# Design review: a nanobody against a gp53-like tail fiber domain

The binder covers a patch of short strands and adjoining loops on the gp53-like C-terminal domain of a putative tail fiber protein from Enterobacteriaceae. This surface mixes tyrosines, aspartates, small polar side chains and a leucine. All structures and binding effects described here are computed, and none is measured.

Target sequence: MQLGKNGWSCNPRTGLIEQWGQGGALGNDGSRYESFPHYMTAAFSATVTAINMPKNGVRGGDMGAYNLSSSGMLVTNDDYPVEGYYWRVIGYTPTC

Starting nanobody (VHH): EVQLVESGGGLVQAGGSLRLSCVASGINLSNNLNAWYRQPPGNERDWVATIRGGNINYADSVKGRFTVSRDNAKNTLYLQMNSLEPEDTATYYCWDLKYQIWGQGTLVTVSS

Here is the predicted structure of the unmutated complex.
């Protein structure tokens, strides 16, 4: 297990693994490939949540996650720059 | 109907170069997000590079060796692969975000 801003935790009985991290700023039309820190053989679900500039008050970026695989995913941002983002993935690993 | 068709794959010796093409029909690649992925034998598809407008990103394993470009007049995405290594052996796919479609792939084999 690795606990921190970027980390992972797994259940050795089931192989269920959670992984998470923080991405840096992305401009409008920006993208970044996020690699997962721990080995998985399957990825089930992922989320990405924008860290917006609150004083703008009106809009954040329009973020997406695509082509989720056991090793990573493509993160995209449209519409408005973001100061960063949180990401999380759930999957299966045989190696806790 | 939207299609992506890759070509340019083949057998090449280590240290060699290849240029892959991805021709789109039914979609305009201009201002669209496109990517190259590759699938080594027995493995998942791995991300290689992404292009959208002037924003181009590469996987660490290919930086400095691979170059993505797009010719909007020909509606074609390119992947120039230089200094090829046996670890670059894979089926290479292009992908389009707007329609979330893949091409059929083109096989690249790099031998010692």
């Amino acid at each position: 297990m690795q606990l921190g801003k970027n980390g992972w935790s797994c259940n050795p009985r089931t192989g269920l693994i959670e992984q998470w991290g923080q991405g840096g700023a992305l401009g409008n039309d920006g993208s970044r490939y996020e690699s997962f820190p721990h080995y998985m053989t399957a990825a089930f679900s992922a989320t990405v949540t924008a860290i917006n500039m609150p004083k703008n008050g009106v809009r954040g970026g329009d973020m997406g996650a695509y082509n989720l695989s056991s090793s990573g995913m493509l993160v995209t941002n449209d519409d408005y720059p973001v100061e960063g983002y949180y990401w999380r993935v759930i999957g299966y690993t045989p190696t806790c | 109907e939207v299609q992506l068709v890759e070509s340019g794959g083949g057998l090449v010796q280590a240290g060699g170069s290849l240029r892959l093409s991805c021709v789109a029909s039914g979609i305009n690649l201009s201002n669209n997000l496109n990517a190259w992925y590759r699938q080594p034998p027995g493995n998942e598809r791995d991300w290689v590079a992404t292009i959208r407008g002037g924003n181009i990103n590469y996987a660490d394993s290919v930086k400095g060796r691979f170059t993505v470009s797009r010719d909007n007049a020909k509606n074609t995405l390119y992947l120039q692969m230089n200094s090829l290594e046996p670890e670059d052996t894979a089926t290479y796919y292009c992908w389009d975000l707007k329609y979330q479609i893949w091409g059929q792939g083109t096989l690249v084999t790099v031998s010692s």

Numbering is sequential along each chain and follows no antibody scheme. At the start, the binder's Trp95, Leu97 and Gln100, all in CDR3, pack against target Tyr66. Binder Tyr37, Trp95 and Trp102 gather around target Asn67, while framework residues Glu44 and Trp47 meet target Ser70 and Tyr33, respectively. In CDR2, Arg52 forms salt bridges with target Asp29 and Asp78, and Asn55 hydrogen-bonds to the Asp29 backbone.

Each variant carries one edit to the working design, meaning the best design so far, and is compared with it.

## Asn57Gly

The binder's Asn57, in CDR2, only grazes target Ser31. For Asn57Gly, the model expects binding to hold about level. Glycine makes no steady contact, and binder Asn55 loses its hydrogen bond to the backbone of target Asp29. Neither contact seems to count for much, and the working design keeps Asn57.

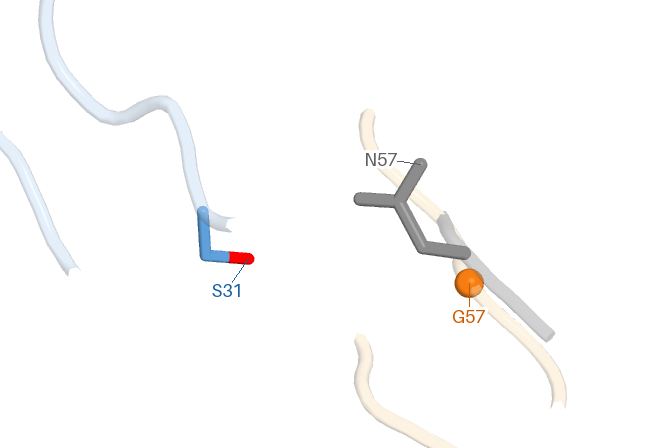
Asn57Gly beside target Ser31, with the old side chain gray, the new one orange and target residues blue, as in all close-ups. In every panel, a dashed line is a polar contact in that particular model; some don't hold up in repeat predictions, and the text doesn't count them.

## Leu97Pro

Leu97, in the binder's CDR3, packs against target Tyr66. The predicted outcome of Leu97Pro is a loss of affinity. The model finds no reliable placement for the variant. Proline shortens the side chain and constrains the backbone, either of which could disturb the loop's fit against the tyrosine.

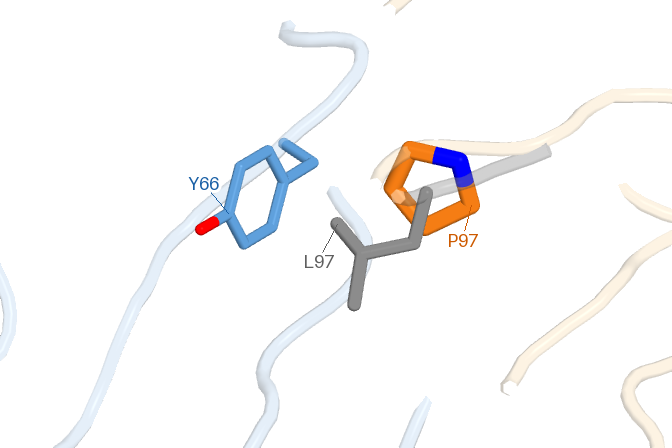
Leu97Pro near target Tyr66, overlaid on the working design's pose.

## Asn57Phe

This edit puts an aromatic ring where the binder's Asn57 brushes target Ser31. In the prediction, Asn57Phe appears strongly detrimental to binding. No trustworthy complex emerges. Since removing the side chain is tolerated, the added bulk is a likelier cause than the lost amide.

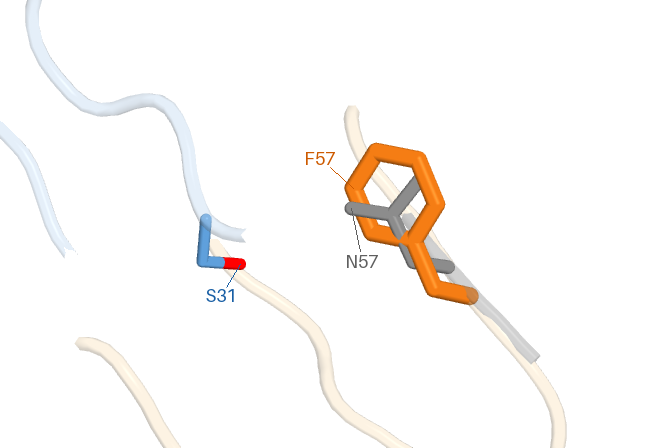
Asn57Phe beside target Ser31.

## Thr50Pro

The binder's Thr50, in CDR2, lies in faint contact with target Ser31 and Leu74. With Thr50Pro, binding drops sharply, per the model. The variant's position on the target is uncertain. Proline removes both a hydroxyl and a backbone NH, and may distort the strand leading into CDR2.

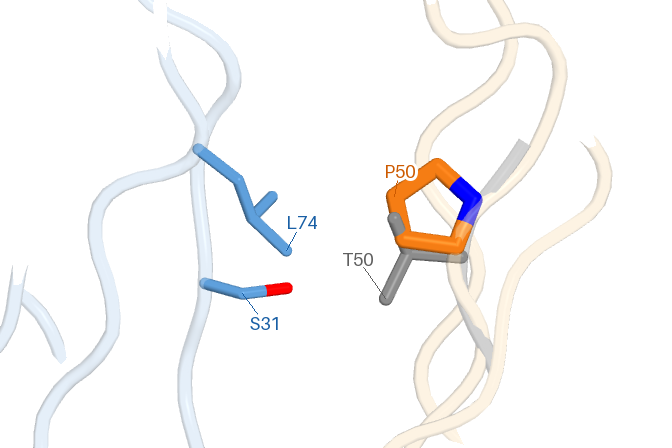
Thr50Pro near target Ser31 and Leu74, overlaid on the working design's pose.

## Asn57Tyr

Tyrosine brings a ring and a hydroxyl to the spot where binder Asn57 skims target Ser31. Asn57Tyr is expected to lower affinity greatly. As with phenylalanine, the model cannot settle on a complex, which suggests that a polar tip does not make up for the size of the ring.

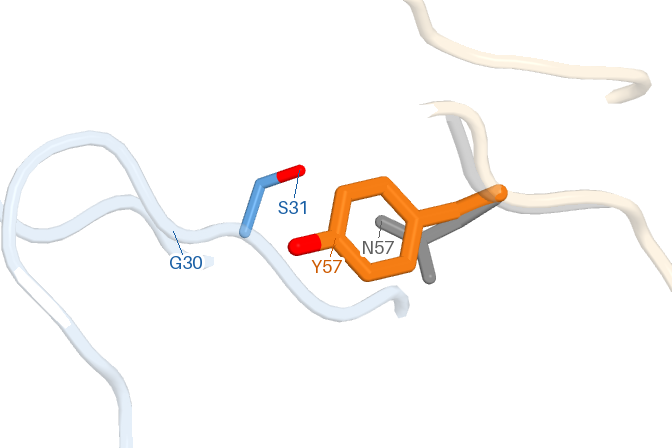
Asn57Tyr near target Gly30 and Ser31, overlaid on the working design's pose.

## Leu97Trp

The largest aromatic side chain replaces the CDR3 leucine that rests on target Tyr66. Judged against the working design, the Leu97Trp variant's predicted hold on the target is much looser. It has no dependable binding geometry. Tryptophan could in principle stack on a tyrosine, but its rigid double ring may not fit here.

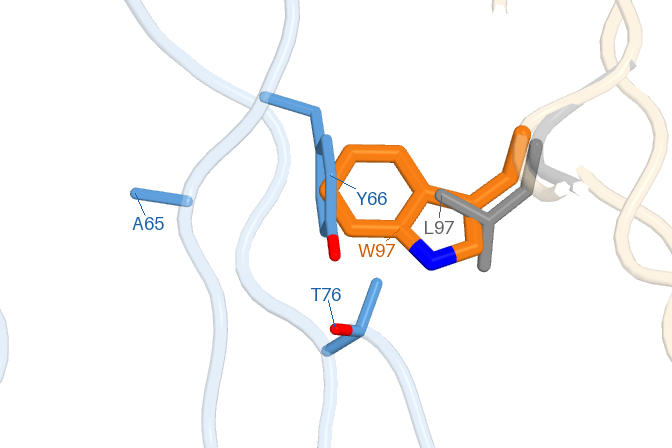
Leu97Trp near target Ala65, Tyr66 and Thr76, overlaid on the working design's pose.

## Leu33Ile

Leu33, in the binder's CDR1, lightly touches target Ser31, Leu74 and Thr76. For Leu33Ile, the model expects binding to fall steeply. The variant cannot be placed with confidence, and such light contacts do not explain the result. Moving the side chain's branch next to the backbone may upset packing within the binder.

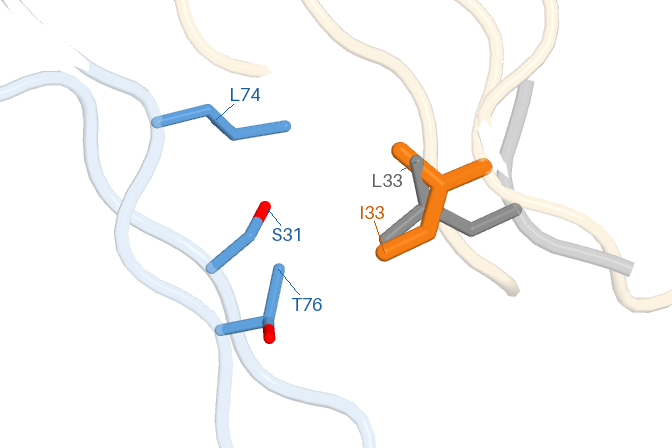
Leu33Ile beside target Ser31, Leu74 and Thr76.

## Thr50Tyr

This edit enlarges the binder's Thr50, which just reaches target Ser31 and Leu74. The predicted outcome of Thr50Tyr is a loss of affinity. The model offers no convincing complex. Tyrosine keeps a hydroxyl but carries it much farther out, on a ring that may crowd the target.

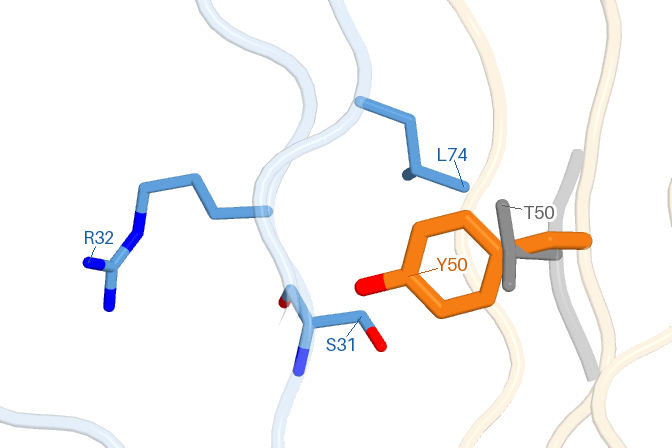
Thr50Tyr beside target Ser31, Arg32 and Leu74.

## Asn57His

Histidine, a smaller and more polar ring, replaces binder Asn57 at its glancing contact with target Ser31. Asn57His appears detrimental to modelled binding. The placement is again unreliable, although the penalty is milder than with phenylalanine or tyrosine. That order is consistent with limited room at this position.

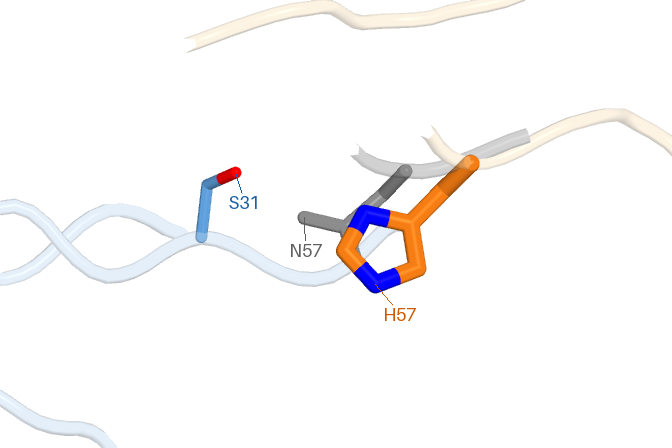
Asn57His beside target Ser31.

## Asn57Thr

Threonine is close in size to the binder asparagine that grazes target Ser31. With Asn57Thr, binding holds roughly steady, per the model. Thr57 has no lasting target contact. The hydrogen bond from binder Asn55 to the backbone of target Asp29 disappears, and binder Arg52 gains one to that backbone. Position 57 seems to accept small residues without profiting from them, and Asn57 stays.

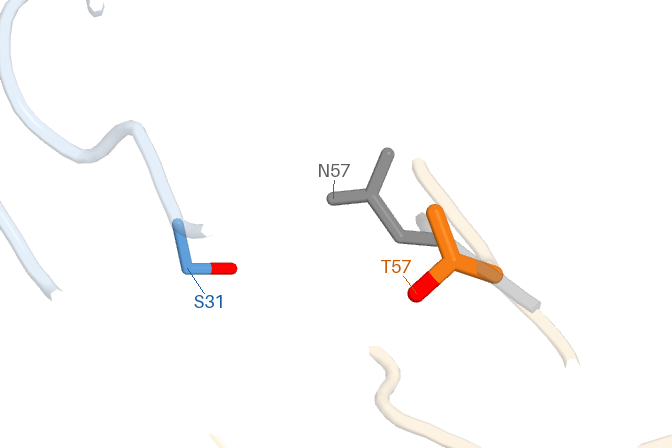
Asn57Thr beside target Ser31.

## Leu97Phe

Phenylalanine keeps the hydrophobic character of the binder's Leu97, which packs on target Tyr66. Leu97Phe is expected to lower affinity substantially. No well-defined complex results. Taken with tryptophan, this suggests that the site accommodates rigid aromatic groups poorly, despite the neighboring tyrosine.

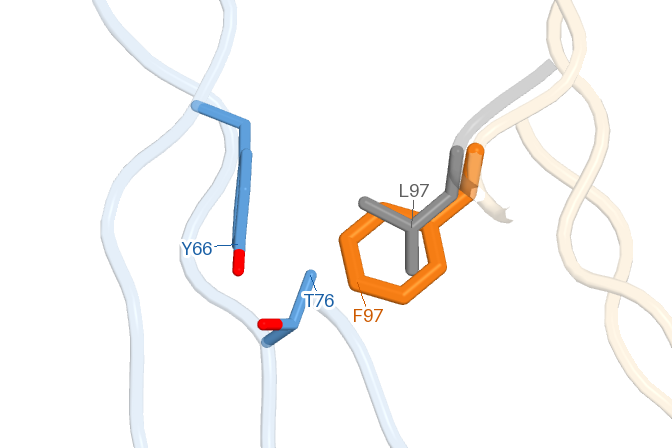
Leu97Phe beside target Tyr66 and Thr76.

## Leu97Arg

A long, positively charged side chain replaces the same leucine against target Tyr66. Relative to the working design, the Leu97Arg variant's predicted hold is firmer. Arg97 still packs on Tyr66, and it also packs against and hydrogen-bonds to target Thr76 and forms a salt bridge with target Asp78. Its flexible stem probably does the leucine's job while the charged tip reaches polar partners beyond. Leu97Arg joins the working design.

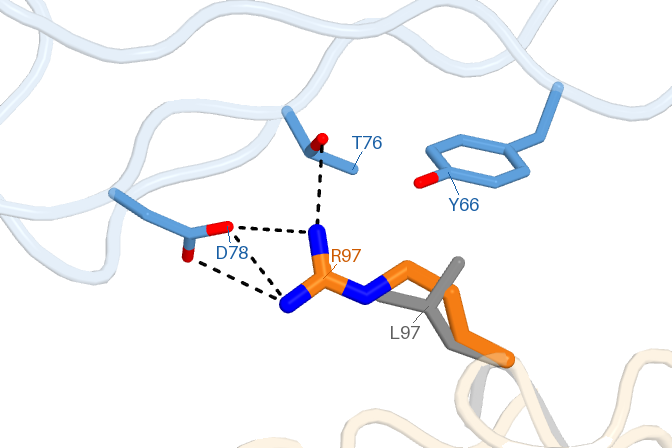
Leu97Arg beside target Tyr66, Thr76 and Asp78.

## Arg52Lys

The binder's Arg52, in CDR2, packs on target Asp29 and forms salt bridges with both Asp29 and Asp78. For Arg52Lys, the model expects binding to rise. Lysine keeps all of these interactions. Elsewhere, binder Trp47 gains packing on target Leu74 as binder Trp95 loses it, and binder Asn55 now packs on Asp29. Binder Glu44 loses its hydrogen bond to the backbone of target Ser70.

These exchanges do not clearly explain the gain. Lysine's smaller head may fit better now that Arg97 also engages Asp78. Arg52Lys is carried forward alongside Leu97Arg.

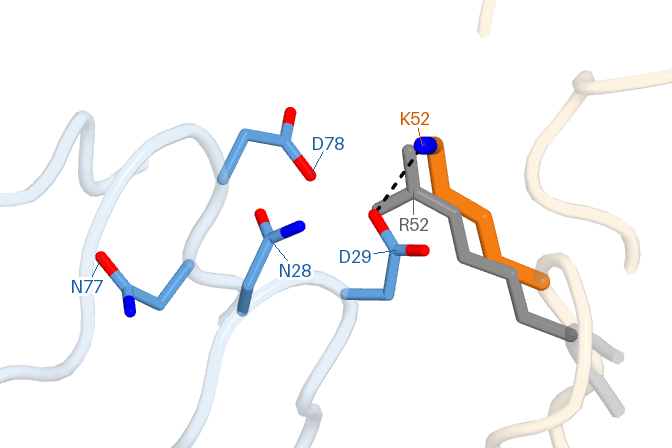
Arg52Lys beside target Asn28, Asp29, Asn77 and Asp78.

## Trp95Gln

Trp95, in the binder's CDR3, packs against target Tyr66 and Asn67. The predicted outcome of Trp95Gln is a large loss of affinity. The model no longer finds a credible complex. Glutamine probably cannot replace the broad, flat surface that tryptophan presents to those two residues.

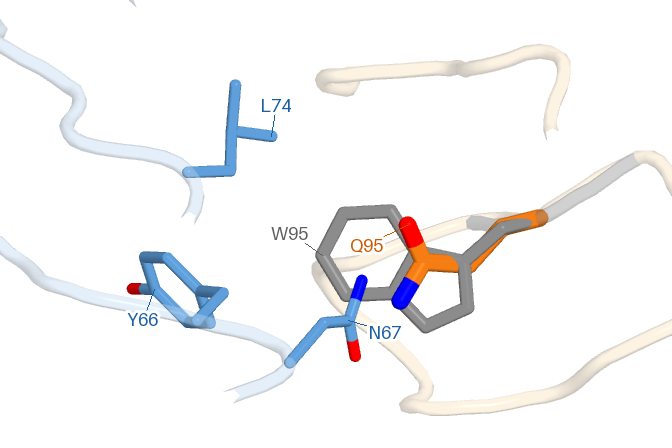
Trp95Gln near target Tyr66, Asn67 and Leu74, overlaid on the working design's pose.

## Thr50Val

In the current working design, binder Thr50 packs on target Ser31, and valine swaps its hydroxyl for a methyl. Thr50Val appears highly detrimental to computed binding. The variant's placement is unresolved. Because the two residues have nearly the same shape, the result points to a need for a hydroxyl close to the backbone, which proline and tyrosine also lack. The modelled target contacts show no hydrogen bond to confirm this.

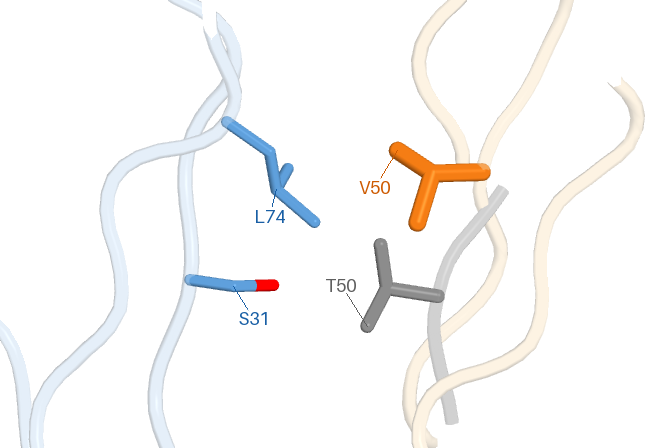
Thr50Val beside target Ser31 and Leu74.

## Arg97Gly

This edit removes the binder side chain that packs on target Tyr66, hydrogen-bonds to Thr76 and pairs with Asp78. With Arg97Gly, binding drops, per the model. Glycine retains only a faint contact with Tyr66, and both polar interactions are gone. Binder Leu33 gains packing on Tyr66, evidently too little to compensate. The result supports a direct contribution from the arginine side chain.

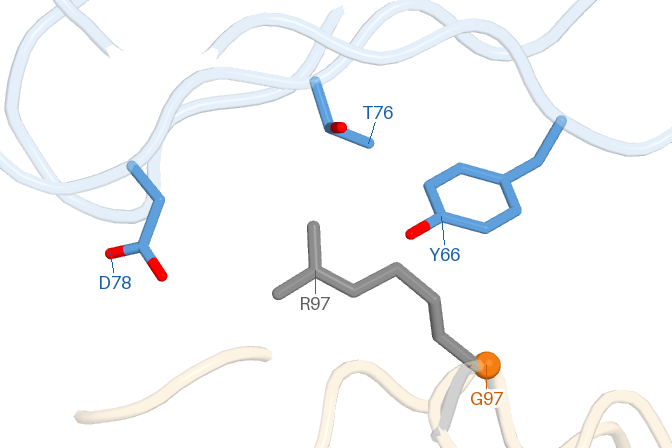
Arg97Gly beside target Tyr66, Thr76 and Asp78.

## Asn55Tyr

The binder's Asn55, in CDR2, now packs on target Asp29. Asn55Tyr is expected to lower affinity considerably. Tyr55 still packs on Asp29, so the contacts leave the loss unexplained. A large ring may sit poorly beside the carboxylate, or the CDR2 turn may depend on asparagine's backbone preferences.

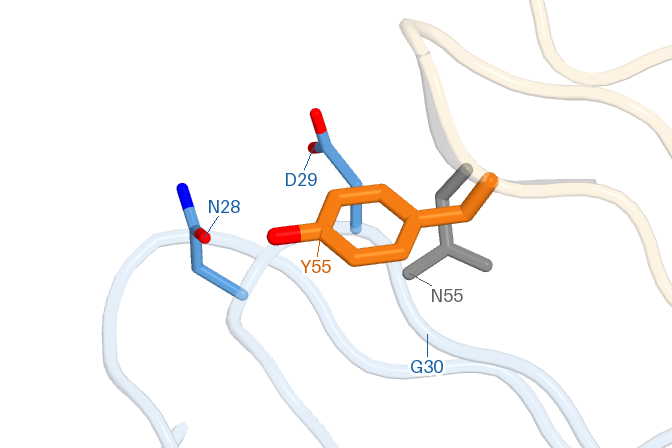
Asn55Tyr beside target Asn28, Asp29 and Gly30.

## The design with Leu97Arg and Arg52Lys

The best design overall carries these two edits. It is predicted to bind far better than the starting nanobody, although confidence in its modelled interface is only moderate.

Final sequence: EVQLVESGGGLVQAGGSLRLSCVASGINLSNNLNAWYRQPPGNERDWVATIKGGNINYADSVKGRFTVSRDNAKNTLYLQMNSLEPEDTATYYCWDRKYQIWGQGTLVTVSS

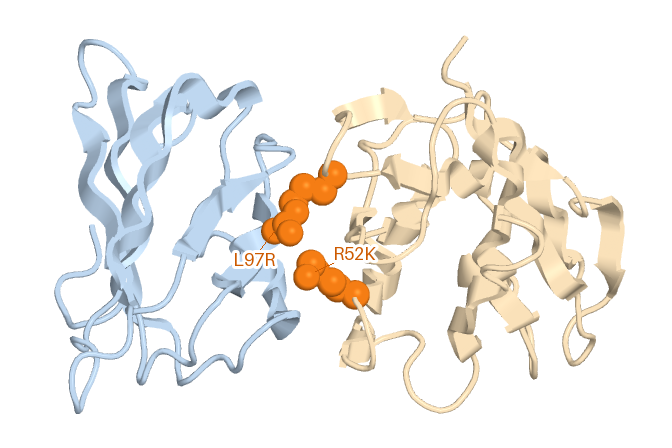
The whole final complex, with the target pale blue, the binder pale orange and the side chains that differ from the start as orange spheres.

## What this target wants from a binder

The predictions favor two positive charges facing the target's acidic pair. At binder position 97, arginine packs on target Tyr66 and reaches Thr76 and Asp78. At position 52, lysine bridges target Asp29 and Asp78 and is preferred to arginine, a comparison made only with Arg97 present.

They also favor keeping the broad ring of binder Trp95 against target Tyr66 and Asn67. Around it, binder Tyr37 and Trp102 meet Asn67, Gln100 packs on Tyr66, Trp47 covers Tyr33 and Leu74, and Glu44 hydrogen-bonds to Ser70 and Ser71. These five binder positions are never edited, so their importance is inferred from contacts alone.

Along target Ser31, Thr76 and Asp29, the model prefers the binder's existing Thr50, Leu33 and Asn55, and even the conservative Thr50Val and Leu33Ile carry large predicted penalties. Binder Asn57 hydrogen-bonds to Ser31 in the final complex, though glycine and threonine do about as well in the starting design. The changes to avoid, by these predictions, are aromatic rings at binder positions 50, 55, 57 and 97, proline at 50 or 97, and removal of the side chain at 97.